# Shaping an antibody interface on an AMIN domain-containing protein

The target was an AMIN domain-containing protein from Bdellovibrionota, possibly a single domain of it. Its site spanned a face of β-strands with exposed hydrophobic side chains, bordered by polar and charged loops.

Target sequence: MRIRANGPSLAIMLVIGLTVTAEANITADKVHTVDTKKTNAYIDDGLFVGGDQAVDDVIVRGVRRAPNPGYERIVIDLEGNRNGEPLAIPRPPFYQVAVTPEEKRIVFTIWGKPKLDFDSRKVVALFKKSKIVKNIQLFPRLDEDTWIMVLELKGSTPVEVFELTNPVRIISDIRTDKVKN

Starting antibody Fv: VH: EVQLVESGGDLVKPGGSLKLSCAASGFTISKSWLSWVRQTPDKRLEWVATIAAEESLIYYPDTVKGRFTISRDNAKNTLYLQMSSLKSEDTAMYYCTRRRRRGRRSLGALDYWGQGTSVTVSS VL: NIMMTQSPSSLAVSAGEKVTMNCKSSQSLRAGNSGKSFLAWYQQKPGQSPKLLIYWASTRYSGVPDRFTGSGSGTDFTLTISSVQTEDLAVYYCHQTLSLFILTFGGGTKLEIK

In silico complex, binder last:
Amino acid sequence: MRIRANGPSLAIMLVIGLTVTAEANITADKVHTVDTKKTNAYIDDGLFVGGDQAVDDVIVRGVRRAPNPGYERIVIDLEGNRNGEPLAIPRPPFYQVAVTPEEKRIVFTIWGKPKLDFDSRKVVALFKKSKIVKNIQLFPRLDEDTWIMVLELKGSTPVEVFELTNPVRIISDIRTDKVKN
Amino acid sequence: EVQLVESGGDLVKPGGSLKLSCAASGFTISKSWLSWVRQTPDKRLEWVATIAAEESLIYYPDTVKGRFTISRDNAKNTLYLQMSSLKSEDTAMYYCTRRRRRGRRSLGALDYWGQGTSVTVSS
Amino acid sequence: NIMMTQSPSSLAVSAGEKVTMNCKSSQSLRAGNSGKSFLAWYQQKPGQSPKLLIYWASTRYSGVPDRFTGSGSGTDFTLTISSVQTEDLAVYYCHQTLSLFILTFGGGTKLEIK
């Protein structure tokens, strides 16, 4: 469907390599179970569901942000906690990430009685440099079993969520090249 | 005792507007996840809106997105559904529901339902 | 999108008989390999609102009689009534609870008592 370049342009694309293999795919699915690696499967309206219901009593060690070509990466660092001592966990606790284009928000809801162990002022400062996140709310707590983090966006845009292990992380890639104001 | 009482259902013409209310008692709506679920004449249950504890967490299906607005008044402990551009397909019994929150695992099951309020959209 | 399919759409039995009805989801309702399935069952008697019967596929809600049993996991679920009583006349709905913001119900199974 895309306008195809002539032969020399295709050869240039093969030399560059990046123009063919790095595209974000926006799925129509409203509910997506997260993967354990980046698959470039983005959604612009709906929910990611991930983690493991059996994982409990976790510590949130940090919320990090990094710019990348075409997207901004948000990382939530997690570890287990057993009687005050760090514990390796195989996956995040149960969580969902909502992408709501009308509200221009991304909402992380994380179960498992998470305890926050990071400097909130440093996290807020990191997000002041963001090209896509207007505001971050770190403490809109519902109850003792959940933590909610809200990213208010400058515009609506597709998001991909996946999780990594060793150490356990929830990764959110927010497109900066597909923003709708 | 937890109670949910809906009101405001009426007969309206296509293209009309209507505001439903759900008065809650026995719990605090500002700390709860609440949904509107409707039952069409063929007895199917359809979700129409969810509001979580914080005002910033609101969700709609595509069938009502842009036409319905869920909101709440924490001082009155009351949930609302503002409906506009009503269609005949919106004819249903509208229920206010609360999500189960027992223990450390939010289950998503709806442990309390109101008695419902009837909306008919007809010429 | 998680789709929920119930079968049969209706059935009729005599009091005292065993009843089985089924619910299938288009994708697994487990959260992780060790988690429970996020599946609920509701009962709606004539003229009443739905009431929660079963959550986590197999856990009875408070006050639900022992004759109601939920089973299954992943994508295939069953509600069984071991000895149907006349007050069990109702429509029964399944509900996937995995996507906590987006709610999806099955089409219902109507139980009639002869």

Nothing was tested at the bench; all structures and effects on binding were computed. Residues are numbered sequentially along each chain, not by an antibody scheme. Each candidate was built from, and compared with, the best design so far, called the working design.

## The edges of the site

The candidate carrying heavy-chain p.Leu57Pro and p.Arg105Lys with light-chain p.Gly35His and p.Leu98Asp was predicted to bind far less well than the working design, and was discarded. Heavy-chain Leu57 and Arg105 had rested on target Val107 and Gln53, respectively, and light-chain Leu98 on target Val49 and Phe94. Light-chain Gly35 had only grazed target Asp52 and Gln53. No reliable complex emerged. A charge in place of Leu98 could have been costly against hydrophobic neighbors, but no replacement was isolated.

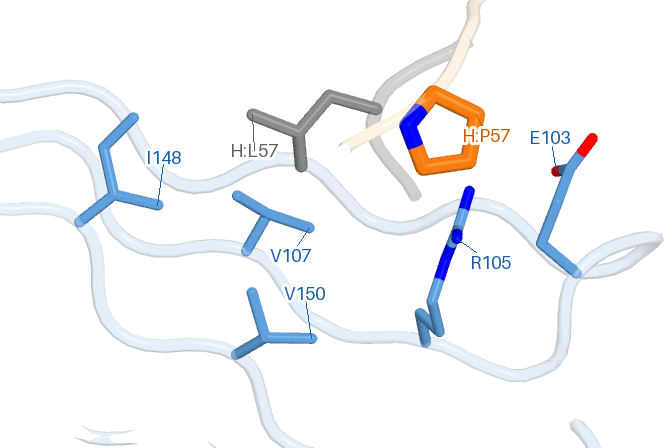
Heavy-chain p.Leu57Pro overlaid on the earlier pose near target Arg105, Val107 and Val150, with the old side chain gray, the new one orange and target residues blue. The close-ups each come from a single predicted structure, whose polar contacts are dashed; only those that persist from model to model count as bonds in the text.

For light-chain p.Asn33His, modelled association was strongly disfavored, and the working design stood. This CDR-L1 asparagine had barely reached target Asp52 and Arg91, and the histidine variant could not be placed with confidence. Such faint contacts did not explain the loss.

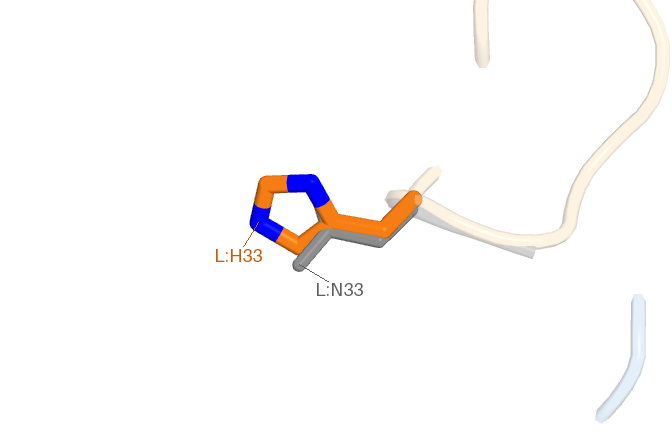
Light-chain p.Asn33His, with no target residue near enough to be drawn.

## CDR-L3, CDR-H3 and the strand face

With light-chain p.Ser99Phe, predicted binding fell sharply, so serine was retained. It had lain against target Val31, whereas phenylalanine gave no dependable binding geometry. The ring may have been too large for the space.

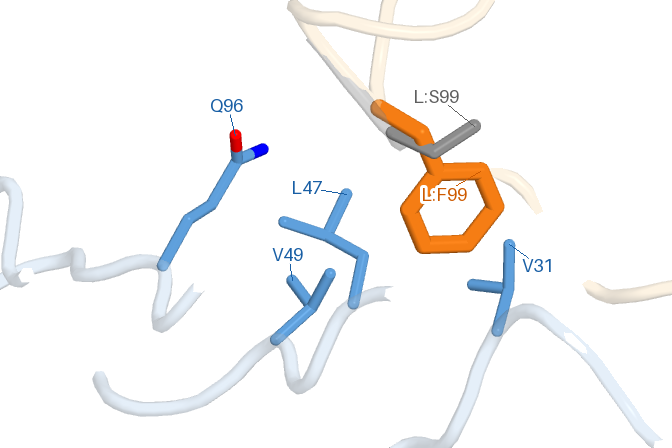
Light-chain p.Ser99Phe beside target Val31, Leu47, Val49 and Gln96.

The candidate carrying heavy-chain p.Ser106Pro was predicted to outperform the working design, and took its place. The CDR-H3 serine had made no lasting contact, but proline settled against target Phe94 and Trp111. The backbone of heavy-chain Glu55 also gained a hydrogen bond to target Arg105. Proline's nonpolar ring suits aromatic faces and may also have steadied the loop.

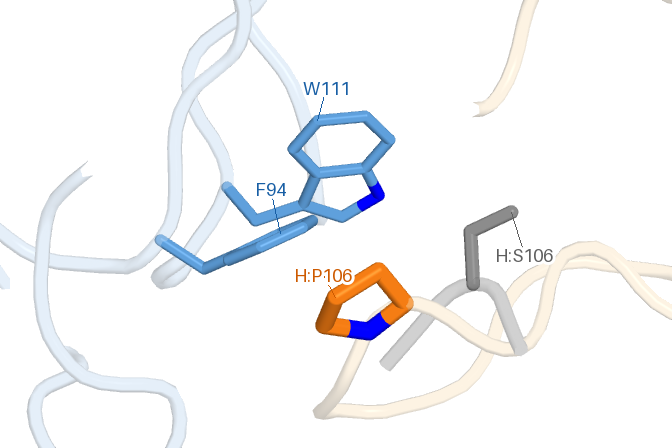
Heavy-chain p.Ser106Pro beside target Phe94 and Trp111.

For light-chain p.Leu100Ile, computed association was disfavored, and leucine stayed. Both isomers touched target Gln96 and Trp111 and formed a backbone hydrogen bond to that glutamine. The losses lay elsewhere: heavy-chain Glu55 gave up its bond to target Arg105, and heavy-chain Arg104 left target Lys113. Branching nearer the backbone may have subtly altered how the antibody sat.

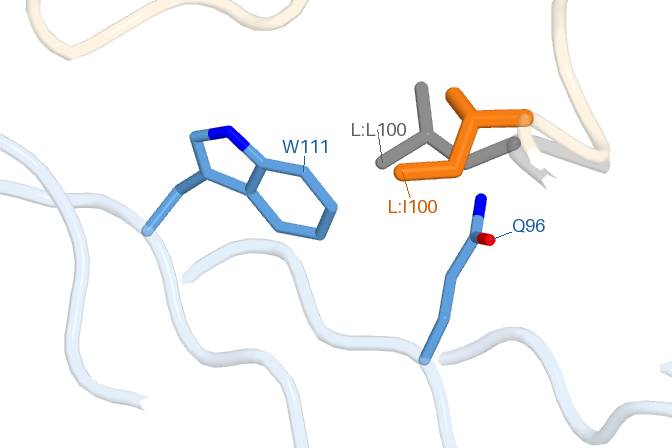
Light-chain p.Leu100Ile beside target Gln96 and Trp111.

## CDR-L1 and the loop around target Gln53

With light-chain p.Lys36Ile, predicted binding dropped steeply, and the candidate was set aside. Lysine had lain against target Gln53 and hydrogen-bonded to it through the backbone. The variant yielded no trustworthy complex, leaving the cause unclear.

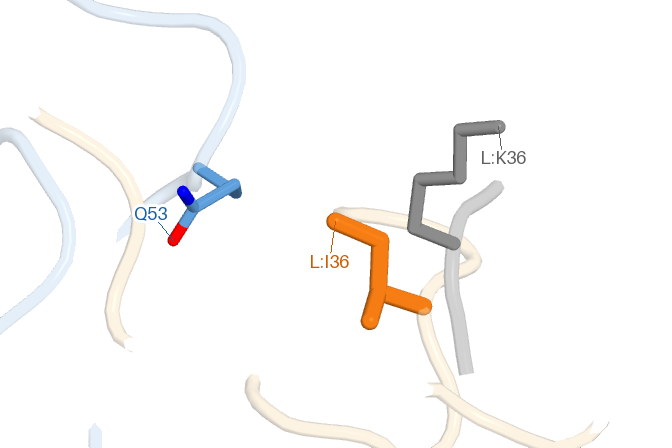
Light-chain p.Lys36Ile beside target Gln53.

The candidate combining heavy-chain p.Ala52Ile with light-chain p.Asn33Gly, p.Lys36Ile and p.Leu100Ile was predicted to bind better, and became the working design. The pose shifted. Light-chain Gly33 exchanged the asparagine's backbone bond to target Asp52 for bonds to target Gly51 and Gln53, perhaps because glycine allowed a closer approach. Light-chain Ile36 still touched target Gln53, without the hydrogen bond, and light-chain Ile100 left target Gln96 to lie on Thr109 and Trp111.

Heavy-chain Ile52 brushed target Ile148, where alanine had made no steady contact. Heavy-chain Leu57 gained target Arg105 and Val150, while heavy-chain Asp62 lost its salt bridge to target Lys30. Two replacements that had been unfavorable alone were thus accommodated together in a new setting, although no single change could be credited.

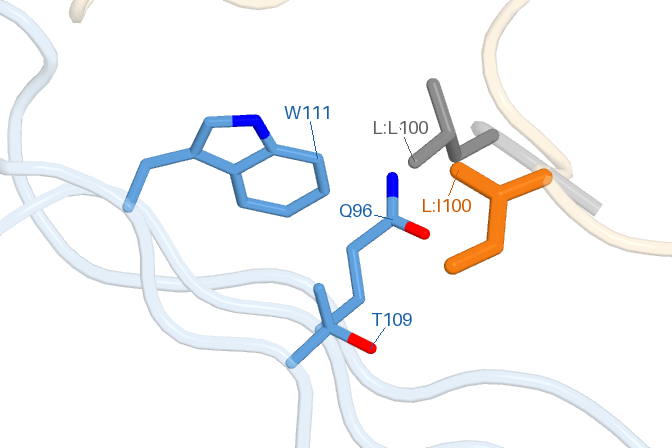
Light-chain p.Leu100Ile beside target Gln96, Thr109 and Trp111.

For light-chain p.Phe38Trp, modelled association was disfavored, so phenylalanine remained. Either ring met target Phe94, but with tryptophan, light-chain Ala31 and Gly33 lost their backbone bonds to target Gln53. The larger ring probably disturbed CDR-L1, and new heavy-chain contacts with target Gly112, Lys113 and Leu142 evidently did not compensate.

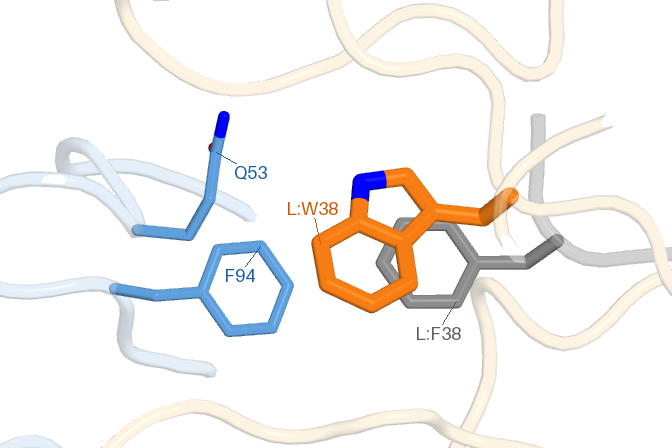
Light-chain p.Phe38Trp beside target Gln53 and Phe94.

## The heavy-chain loops and the charged rim

With heavy-chain p.Glu55Ser and p.Arg101Val plus light-chain p.Gly32Tyr and p.Phe101Met, predicted binding went down, and none was kept. Heavy-chain Ser55 lost the glutamate's contacts with target Phe139 and Leu142. Heavy-chain Val101 merely skimmed target Trp111, whereas arginine had hydrogen-bonded to target Trp111 and Thr146 and formed a salt bridge with Asp143. Light-chain Tyr32 reached target Thr33, and light-chain Met101 traded target Val107 for Gly46 and Leu47. The heavy-chain losses were a plausible, unproven cause.

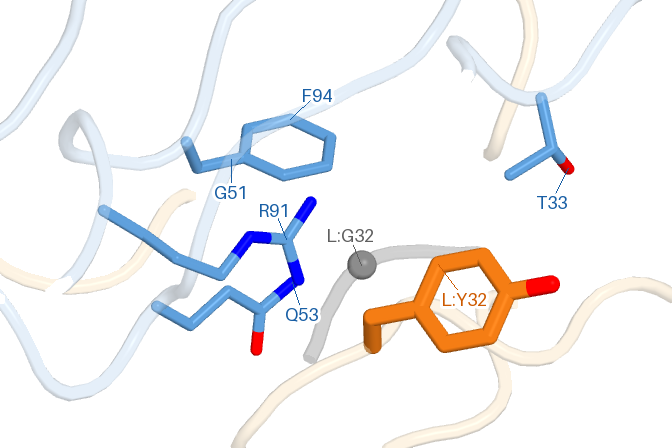
Light-chain p.Gly32Tyr among target Thr33, Gly51, Gln53, Arg91 and Phe94.

The candidate carrying heavy-chain p.Ile52Ala, p.Gly103Arg and p.Arg104Gly with light-chain p.Gly33Asn was predicted to underperform by a wide margin, and was dropped. Moving the CDR-H3 arginine removed its salt bridge to target Asp56 and set a positive charge near target Lys113, although heavy-chain Gly104 took over the backbone bond to target Asp145. Heavy-chain Ala52 made no steady contact, and light-chain Asn33 lacked glycine's bonds to target Gly51 and Gln53. Charge repulsion and the two reversions could all have contributed.

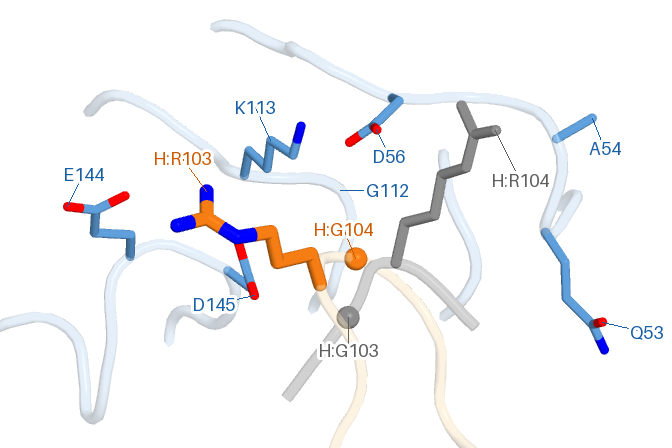
Heavy-chain p.Arg104Gly and p.Gly103Arg near target Asp56, Lys113 and Asp145.

For heavy-chain p.Arg104Gln with light-chain p.Ala31Asn, p.Gly33Arg and p.Phe38Thr, computed association was heavily disfavored, leaving the working design unchanged. No convincing pose was found. Besides the salt bridge to target Asp56, the original residues had supplied CDR-L1's contacts with target Val49 and Phe94 and backbone bonds to target Gly51 and Gln53. Crowding that loop while removing its aromatic ring may have spoiled the fit.

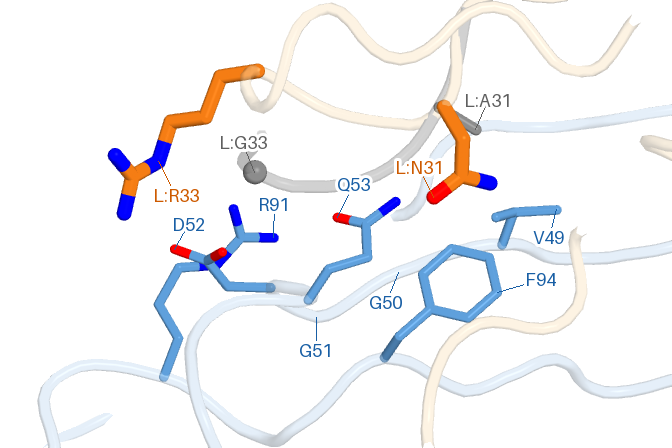
Light-chain p.Ala31Asn and p.Gly33Arg overlaid on the earlier pose near target Val49, Gly51, Gln53 and Phe94.

With heavy-chain p.Tyr59Ile, predicted binding fell markedly, so tyrosine was kept. Its CDR-H2 ring had covered target Thr100 and Glu103, while isoleucine scarcely reached the threonine. Neighboring heavy-chain Leu57 also lost target Arg105. The position appeared to need tyrosine's reach and flat surface.

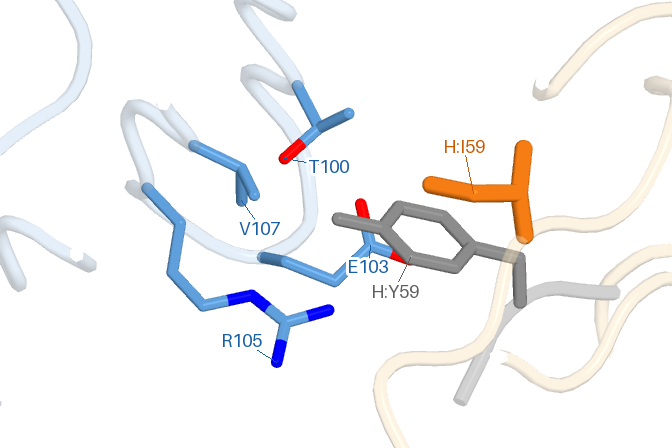
Heavy-chain p.Tyr59Ile near target Thr100, Glu103, Arg105 and Val107.

The candidate carrying heavy-chain p.Arg104Leu was predicted to match the working design, and was not adopted. Leucine gave up the salt bridge to target Asp56 but still touched that residue and also met target Lys113. The charge pair therefore seemed dispensable, at least when nonpolar contact took its place.

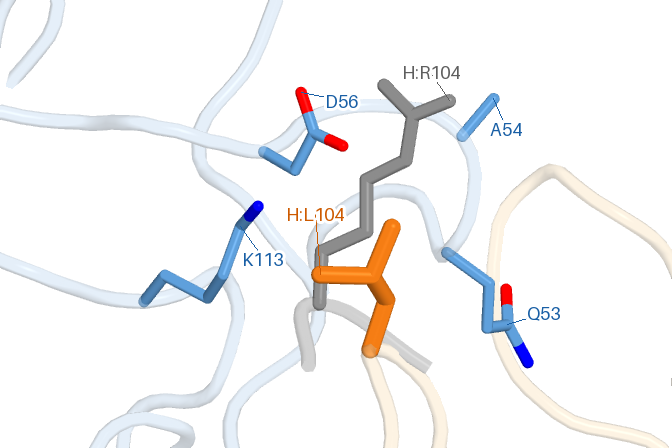
Heavy-chain p.Arg104Leu beside target Asp56 and Lys113.

## CDR-L3 beside target Leu47

For light-chain p.Ser99Asn, modelled association was favored, and this candidate became the working design. Serine had only just reached target Leu47, whereas asparagine rested against it. A modest increase in size apparently filled space without the bulk of phenylalanine, which had been tried before the pose shifted.

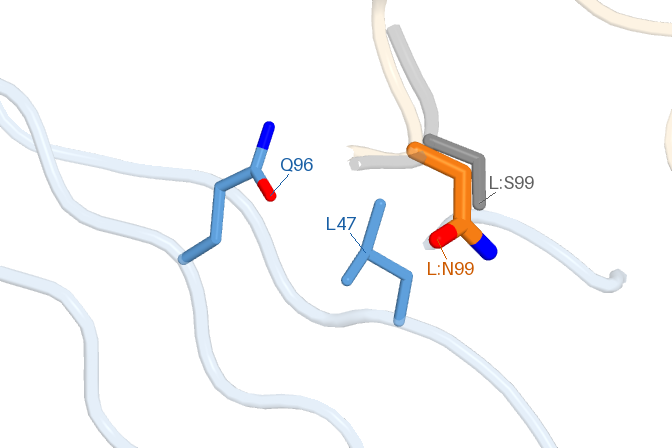
Light-chain p.Ser99Asn beside target Leu47 and Gln96.

## What the predictions favor

That candidate was the best overall, with a confidently modelled interface and predicted binding far better than at the start. It carried heavy-chain p.Ala52Ile and p.Ser106Pro and light-chain p.Asn33Gly, p.Lys36Ile, p.Ser99Asn and p.Leu100Ile.

Final antibody Fv: VH: EVQLVESGGDLVKPGGSLKLSCAASGFTISKSWLSWVRQTPDKRLEWVATIIAEESLIYYPDTVKGRFTISRDNAKNTLYLQMSSLKSEDTAMYYCTRRRRRGRRPLGALDYWGQGTSVTVSS VL: NIMMTQSPSSLAVSAGEKVTMNCKSSQSLRAGGSGISFLAWYQQKPGQSPKLLIYWASTRYSGVPDRFTGSGSGTDFTLTISSVQTEDLAVYYCHQTLNIFILTFGGGTKLEIK

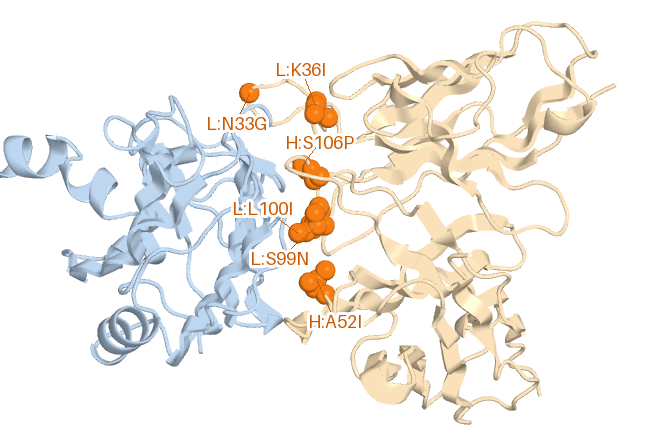
The final complex, with the target pale blue, the binder pale orange and side chains that differ from the start as orange spheres.

On the target's hydrophobic face, the predictions favored closely fitted side chains: heavy-chain Pro106 against target Phe94 and Trp111, light-chain Phe38 against target Phe94, and a medium-sized residue at light-chain 99 against target Leu47. Heavy-chain Leu57 and light-chain Leu98 and Phe101 completed this nonpolar cover, though none was tested alone.

At the rim, they favored the aromatic heavy-chain Tyr59 over target Thr100 and Glu103, and small residues at light-chain 31 and 33 whose backbones bonded to the target's Gln53 loop. Heavy-chain Arg101 remained paired with target Asp143, while heavy-chain 104 accepted arginine or leucine.

The predictions argued against larger rings at light-chain 38 and 99, histidine at light-chain 33, a shorter aliphatic residue at heavy-chain 59 and, less certainly, positive charge at heavy-chain 103. Isoleucines at light-chain 36 and 100 were favored only as part of the set that included light-chain Gly33 and heavy-chain Ile52.